# Tuning a minibinder against a leucine carboxyl methyltransferase

The target was a leucine carboxyl methyltransferase from *Aeoliella*, possibly a single domain of the protein.

Target sequence: MAAIGWFGYARLAYFSQPQHERMLYKQIRKQPPQRIVEVGIGSTERAVQLIRVAQRYRTDSPISYTGFDCFEERPAGAAPLPLIHAHRQLQLTGARVRLVPGFPAATLPQLANSLQRTDMMLISSDVDDASLEKAWFYMPRMCHEQTLVLRELRVSDEQSRFELISQAELQRRAEVRTKRAA

Starting minibinder: DDDDDLYRAFEEFAREFREALRRGDPEAIRRLIRRLRRRFKGNSDLEETIRFYVNHETDRYRRRFRSALAS

The predicted pose of the binder on its target:
Amino acid sequence: MAAIGWFGYARLAYFSQPQHERMLYKQIRKQPPQRIVEVGIGSTERAVQLIRVAQRYRTDSPISYTGFDCFEERPAGAAPLPLIHAHRQLQLTGARVRLVPGFPAATLPQLANSLQRTDMMLISSDVDDASLEKAWFYMPRMCHEQTLVLRELRVSDEQSRFELISQAELQRRAEVRTKRAA
Amino acid sequence: DDDDDLYRAFEEFAREFREALRRGDPEAIRRLIRRLRRRFKGNSDLEETIRFYVNHETDRYRRRFRSALAS
């Protein structure tokens, strides 16, 4: 797949739909990630664009992408995400791709120690905070001081936004879960 | 192309693996995993995703088997 050009970046950052995703591409340009994690894959198309923008601005190493999703086991009424097809589409970017099937609350704790030094982590609005309960405890160990943690929030039926979660806030969320367990 | 063949092989493996799990046929499972390892040798990213898939499907079938015995 050919590298995205400046006009391709500009289309994503300033003209693409949905509008709330434009900030993702701007953040990637500002602080190009190498290691990307999605907790709840928004869509394969979005993941491809995230990787392509990262590749344009991070030329010193291959991009790695790890996606956590239920895939074909998404609830009835949700569009299924076929795992094999998604992997094929993401592999066309040339990034190093890992797709992890299952509920992220169960799978993320199992892989957190292997995902240290994640540069960018996106948490989809399709994965609510309660469903991640125990997994919140494991997220700080995946991060470094500059890790961008972005939480997608559904504001209405037609509007979503991304919220940046600071490392301090991420640590507080992890501590709330452990205090309940103690 | 070669990538299309790999993903087709993965889809066929997935079908056969689920059937072998359903039958409870350990020899079939061992043969399938050995065949898969040979087919995907050298493609480390796909090997990792396949390993996650195999572990997930095995665990899912164990839970269903346990539930059926309890009923």

All structures and binding outcomes here are computed predictions, and none has been checked by experiment.

## 1. R60K

The R60K variant was predicted to bind better than the starting design. In the binder's third helix, R60 had rested against E73, a loop residue of the target, and formed a salt bridge with it. Lysine kept the positive charge and both interactions, so the contacts do not explain the gain. This variant became the reference, the best design so far and the basis for further substitutions.

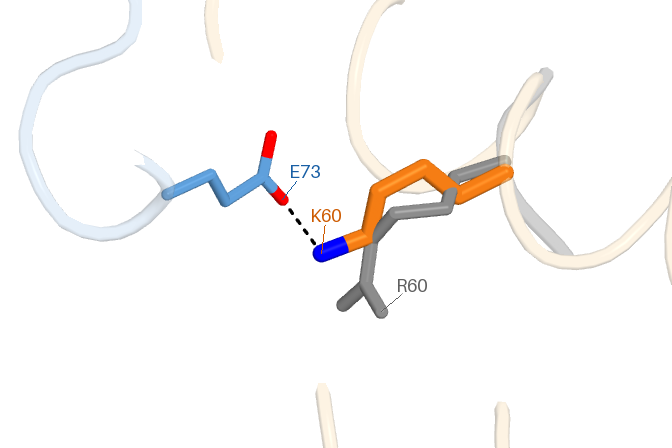
R60K beside target E73, with the old side chain in gray, the new one in orange and the target's residues in blue. Dashes in these pictures mark polar contacts in a single prediction; the text follows the consensus of the predictions, so the two can differ.

## 2. E11N/D45E/F52M

By the model, E11N/D45E/F52M was far less likely to bind than the reference. Binder E11, in the first helix, had lain against target I84. In the third helix, D45 had contacted target R96, while F52 covered target R98, V100 and L111.

The variant could not be placed reliably on the target, leaving its new contacts unknown. Exchanging a flat aromatic ring for flexible methionine may have loosened the fit, but the other substitutions could also have been responsible. None was kept.

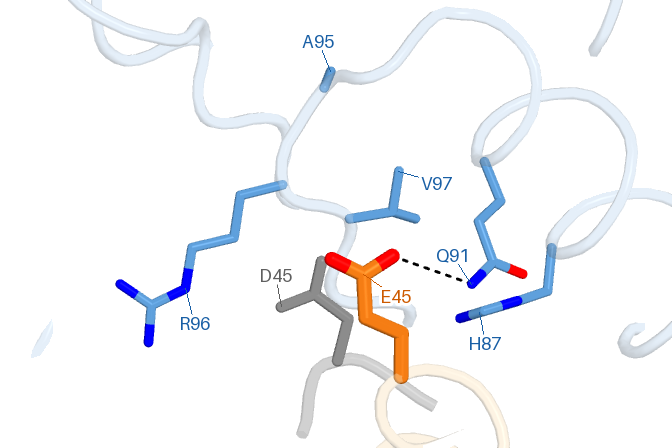
D45E with target H87, Q91, A95, R96 and V97.

## 3. S44P/D45N

Predicted binding improved with S44P/D45N. Position 44, in the binder's third helix, made no lasting target contact as serine or proline. At position 45, asparagine stayed against target R96 and hydrogen-bonded to target Q91 and the backbone of A95 and V97. Elsewhere, binder E48 lost its salt bridge to target R98.

Asparagine is close to aspartate in size, but its amide can donate hydrogen bonds as well as accept them, which suits exposed backbone. That is a plausible source of the gain, although proline may have helped by stiffening the helix near its start. Both substitutions entered the reference.

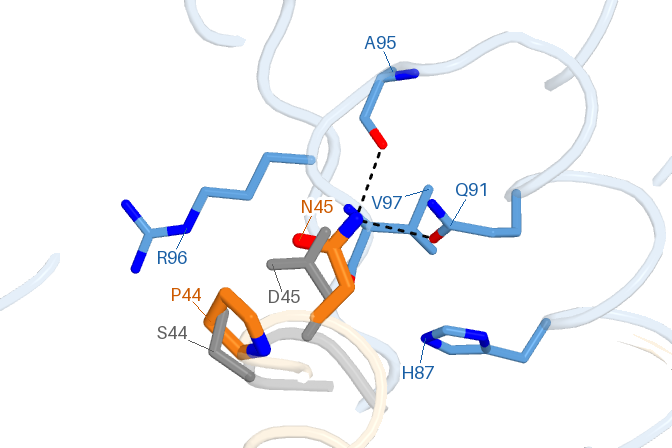
S44P/D45N with target H87, Q91, A95, R96 and V97.

## 4. F52N

F52N on its own was predicted to bind worse. The binder's phenylalanine had spanned R98 and V100 on a target strand and L111 on a target helix. Asparagine still touched V100 and added a hydrogen bond to the backbone of target L99, but no longer reached R98 or L111. Around target L83, binder T49 and Y53 gained contact while F10 lost it.

The new hydrogen bond apparently did not make up for removing a large ring from a mostly nonpolar patch. The reference kept F52.

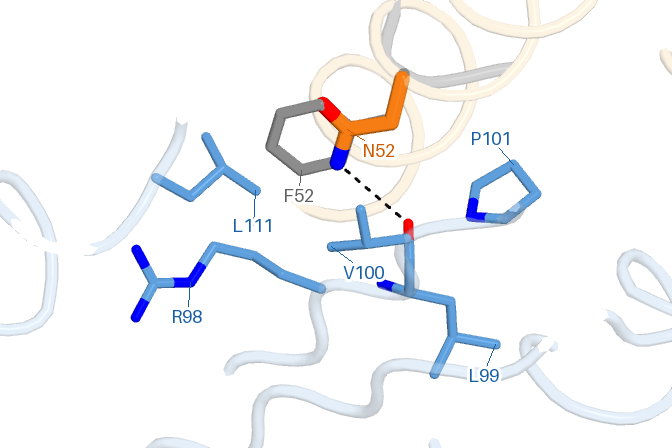
F52N with target R98, L99, V100, P101 and L111.

## 5. E48I/E57D/K60L

The model rated E48I/E57D/K60L far less likely to bind. All three positions lie in the binder's third helix. In the reference, E48 formed a salt bridge with target R96 and leaned against R98. Binder K60 paired with target E73, while binder E57 sat near that same negative charge.

Leucine could not replace the lysine's charge, aspartate left position 57 acidic, and isoleucine made position 48 nonpolar. With no dependable model of the complex, these effects could not be separated, and the variant was dropped.

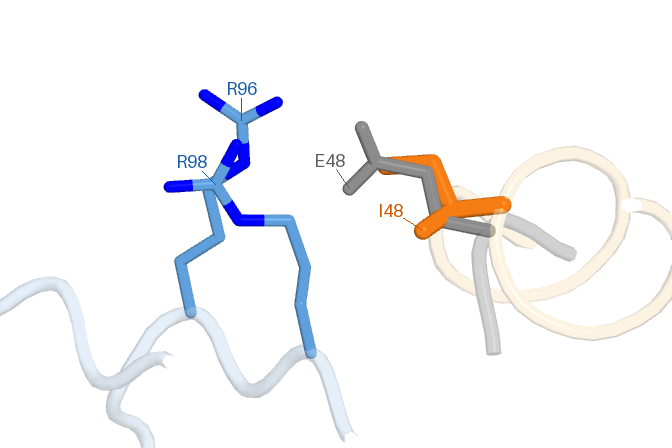
E48I near target R96 and R98, with the variant overlaid on the reference pose.

## 6. Y7S/N45I

Y7S/N45I was also predicted to bind far worse. Y7, in the binder's first helix, had lain across target I84, H87 and R88 and hydrogen-bonded to H87. Serine retains a hydroxyl but has little of tyrosine's reach or surface. Isoleucine at binder position 45 has no polar group to reproduce the amide's bonds to target Q91, A95 and V97.

Either loss might explain why the model found no convincing bound arrangement. The reference was unchanged.

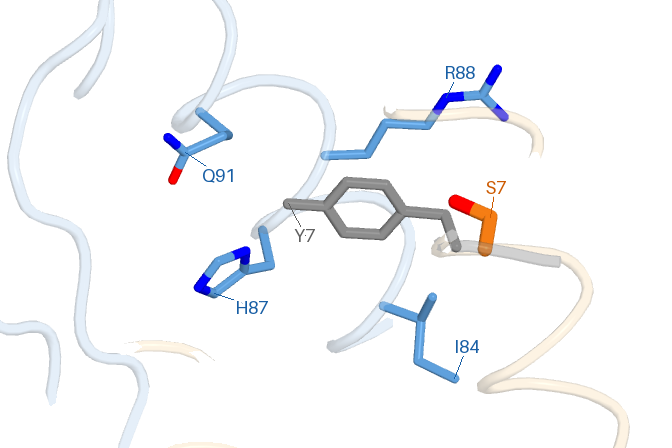
Y7S near target I84, H87, R88 and Q91, with the variant overlaid on the reference pose.

## 7. E11K/L46I

With E11K/L46I, binding became much less likely by the model. Binder E11 had touched target I84, and binder L46, in the third helix, had rested against target H87. Lysine reversed the charge at position 11. Isoleucine preserved the size of L46 but branches closer to the backbone, which can disturb a close fit in a helix.

The variant's position on the target was too uncertain to tell which change mattered, and both were discarded.

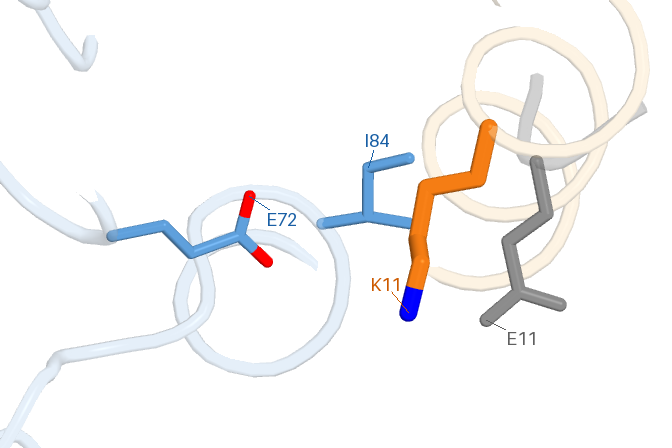
E11K near target E72 and I84, with the variant overlaid on the reference pose.

## 8. N45A/T49I

Predicted binding fell sharply for N45A/T49I. Binder T49, one helical turn from N45, had contacted and hydrogen-bonded to both target H87 and L99, the latter through its backbone. Together, N45 and T49 linked the binder's third helix to a target helix and the neighboring strand.

Alanine removed the amide, and isoleucine replaced the hydroxyl with nonpolar bulk. No trustworthy pose emerged, perhaps because the target's polar groups were left without partners. The reference retained both residues.

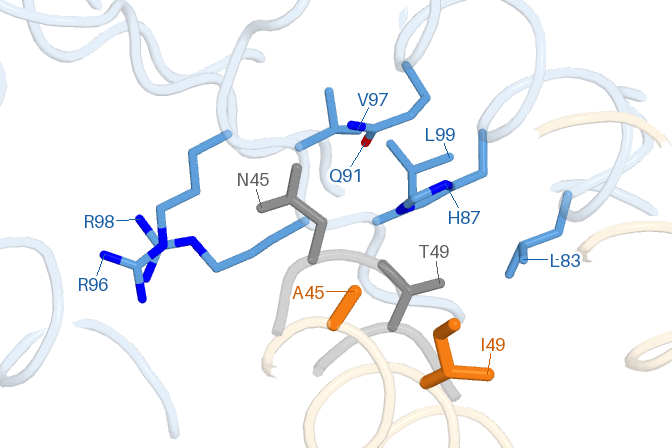
N45A/T49I near target L83, H87, Q91, R96, V97, R98 and L99, with the variant overlaid on the reference pose.

## 9. E48K/Y53E/E57L

E48K/Y53E/E57L was predicted to bind far worse than the reference. Lysine put a positive charge where binder E48 had met target R96 and R98, which could cause repulsion. Binder Y53 had only grazed target P101, and glutamate replaced its ring with a charge. Leucine removed the binder's E57 charge near target E73.

Any benefit from that last change was hidden in a variant that the model could not position with confidence. It was not carried forward.

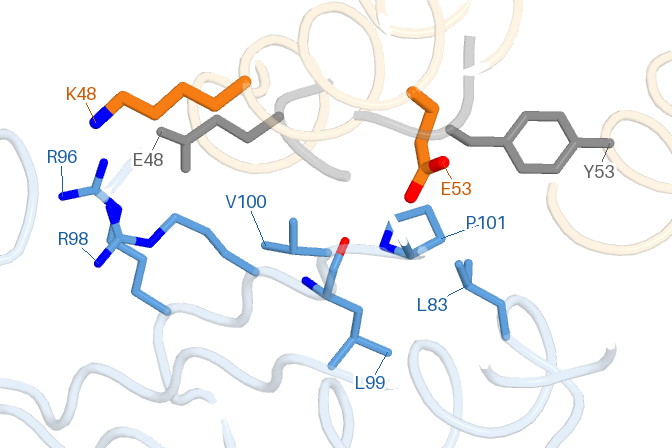
E48K and Y53E near target L83, R96, R98, L99, V100 and P101, with the variant overlaid on the reference pose.

## 10. D4P/E11Y/H56D

By the model, D4P/E11Y/H56D was much less likely to bind. In the binder's first helix, proline removed D4's means of forming a salt bridge with target R88, and tyrosine added bulk where E11 had met target I84. In the third helix, H56 had hydrogen-bonded to target E73 and lain against it and P101.

Aspartate there would bring another negative charge toward E73. That repulsion remains an inference, since the bound arrangement was unresolved. All three substitutions were rejected.

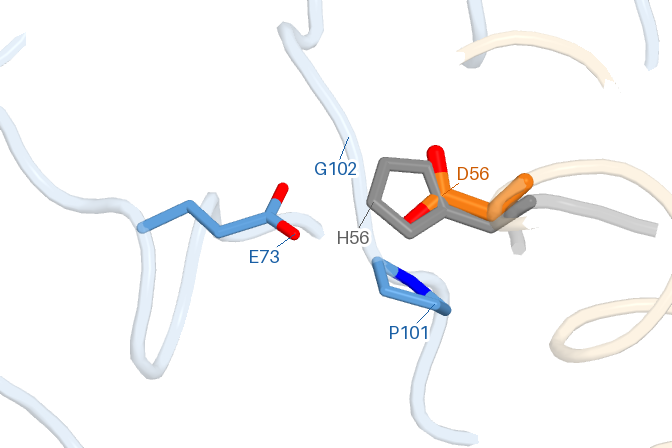
H56D near target E73, P101 and G102, with the variant overlaid on the reference pose.

## 11. Y7L/Y53L

Y7L/Y53L brought a large drop in predicted binding. Leucine is nonpolar, but it lacks the flat ring that binder Y7 had laid against target I84, H87 and R88, and it cannot hydrogen-bond to H87. Binder Y53 had made only marginal contact with target P101.

The model gave no reliable complex. Although Y7 had more contact to lose, that did not establish that replacing Y53 was harmless. Both tyrosines stayed in the reference.

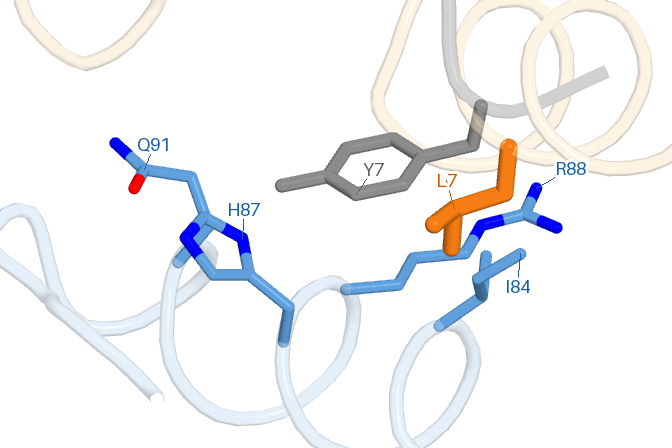
Y7L near target I84, H87, R88 and Q91, with the variant overlaid on the reference pose.

## 12. D4T/E11D/K60G

The D4T/E11D/K60G variant was predicted to bind far worse. Threonine and glycine removed the binder charges that had paired with target R88 and E73, at opposite ends of the interface. Aspartate kept the charge of binder E11 but shortened the side chain that had reached target I84.

Losing the salt bridges may have contributed, as may glycine's tendency to loosen helices. The variant had no credible placement to distinguish these possibilities, and it was set aside.

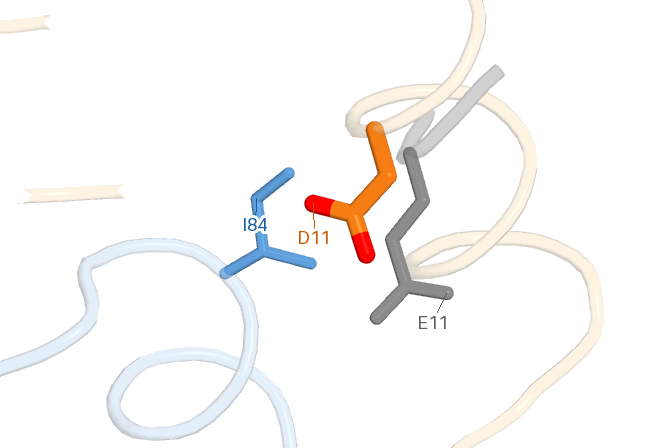
E11D near target I84, with the variant overlaid on the reference pose.

## 13. D2Q/E48G/I50F

D2Q/E48G/I50F was predicted to bind far better than the reference. Binder positions 2, in the first helix, and 50, in the third, had no persistent target contact before or after. Glycine at position 48 gave up the salt bridge to target R96 and the contact with R98. Meanwhile, binder N45 gained contact with target V97 and a hydrogen bond from its own backbone to target H87, and binder F10 lost contact with target L83.

Removing the E48 side chain may have let the helix settle closer, or F50 may have altered the binder's internal packing. No substitution could be credited alone, but the E48 salt bridge was evidently dispensable in this combination. All three entered the new reference.

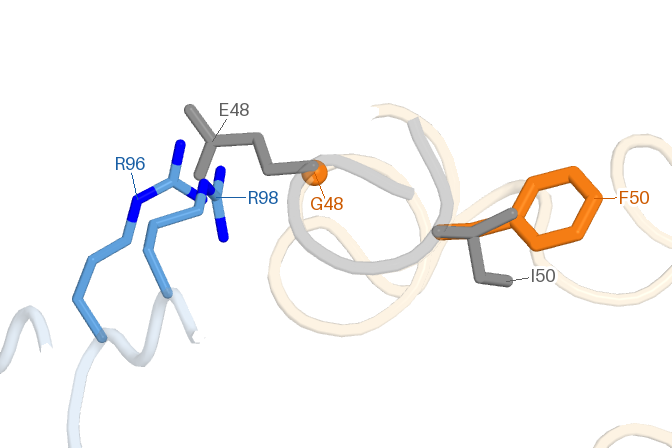
E48G and I50F with target R96 and R98.

## 14. Y53L/T58V

The model judged Y53L/T58V far less likely to bind than the new reference. Binder Y53 had brushed target L83 and P101, whereas leucine brushed only P101. Position 58, also in the third helix, made no stable target contact as threonine or valine.

Such small contact changes do not explain so large a drop. Every variant that replaced Y53 fared badly, hinting at a structural role, but each carried other substitutions too. Neither change was kept.

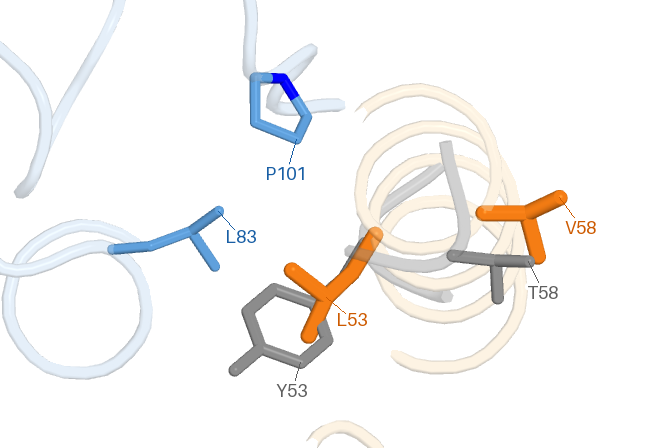
Y53L/T58V with target L83 and P101.

## 15. G24N

G24N was predicted to bind about as well as the reference. This binder loop position had no sustained target contact with either residue. Asparagine can adopt some of the backbone shapes that glycine favors in turns, which may be why it was tolerated. The reference kept G24.

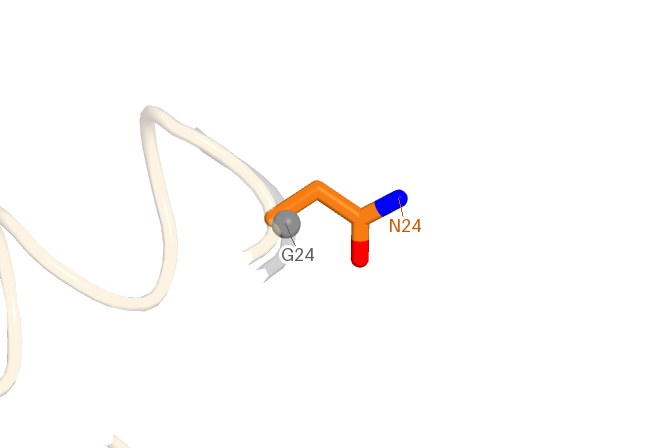
G24N, with no target residue close enough to be drawn.

## What the predictions favor at this target

The best design was variant 13, carrying D2Q/S44P/D45N/E48G/I50F/R60K. It had a confidently modelled interface and was predicted to bind far better than the starting design.

Final minibinder: DQDDDLYRAFEEFAREFREALRRGDPEAIRRLIRRLRRRFKGNPNLEGTFRFYVNHETDKYRRRFRSALAS

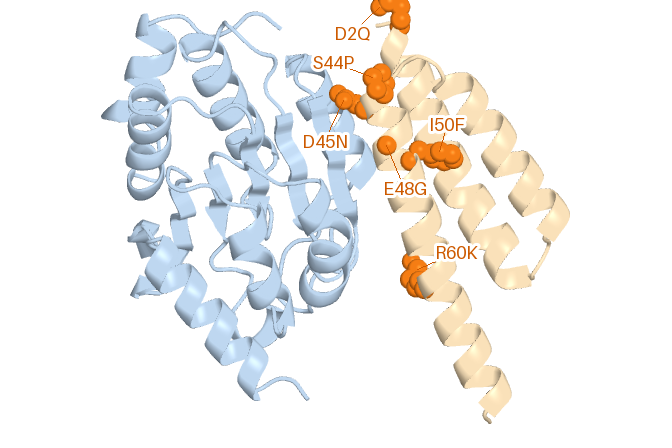
The final complex, with the target in pale blue, the binder in pale orange and the side chains that differ from the start as orange spheres.

At the center, the predictions favor small polar side chains that can hydrogen-bond to the target's helix and exposed backbone. Binder N45 engaged target H87, Q91, A95 and V97, and binder T49 engaged target H87 and L99.

Around them, the predictions favor aromatic and nonpolar surface: binder F52 over target R98, V100 and L111, Y7 against target H87 and R88, and L46 against target H87. Binder F10 and E11 covered target I84. Of these, only F52 was tested alone.

At the edges, the preferred design paired binder D4 with target R88, and binder K60 and H56 with target E73. Lysine was favored over arginine at position 60. Position 48 needed no salt bridge, and glycine accompanied by Q2 and F50 did best.

The predictions argue against trading F52 for a small polar residue. More tentatively, because the substitutions came in groups, they discourage nonpolar residues at binder positions 45 and 49, an acid at 56, loss of the charges at 4 and 60, and replacement of Y7, E11 or Y53.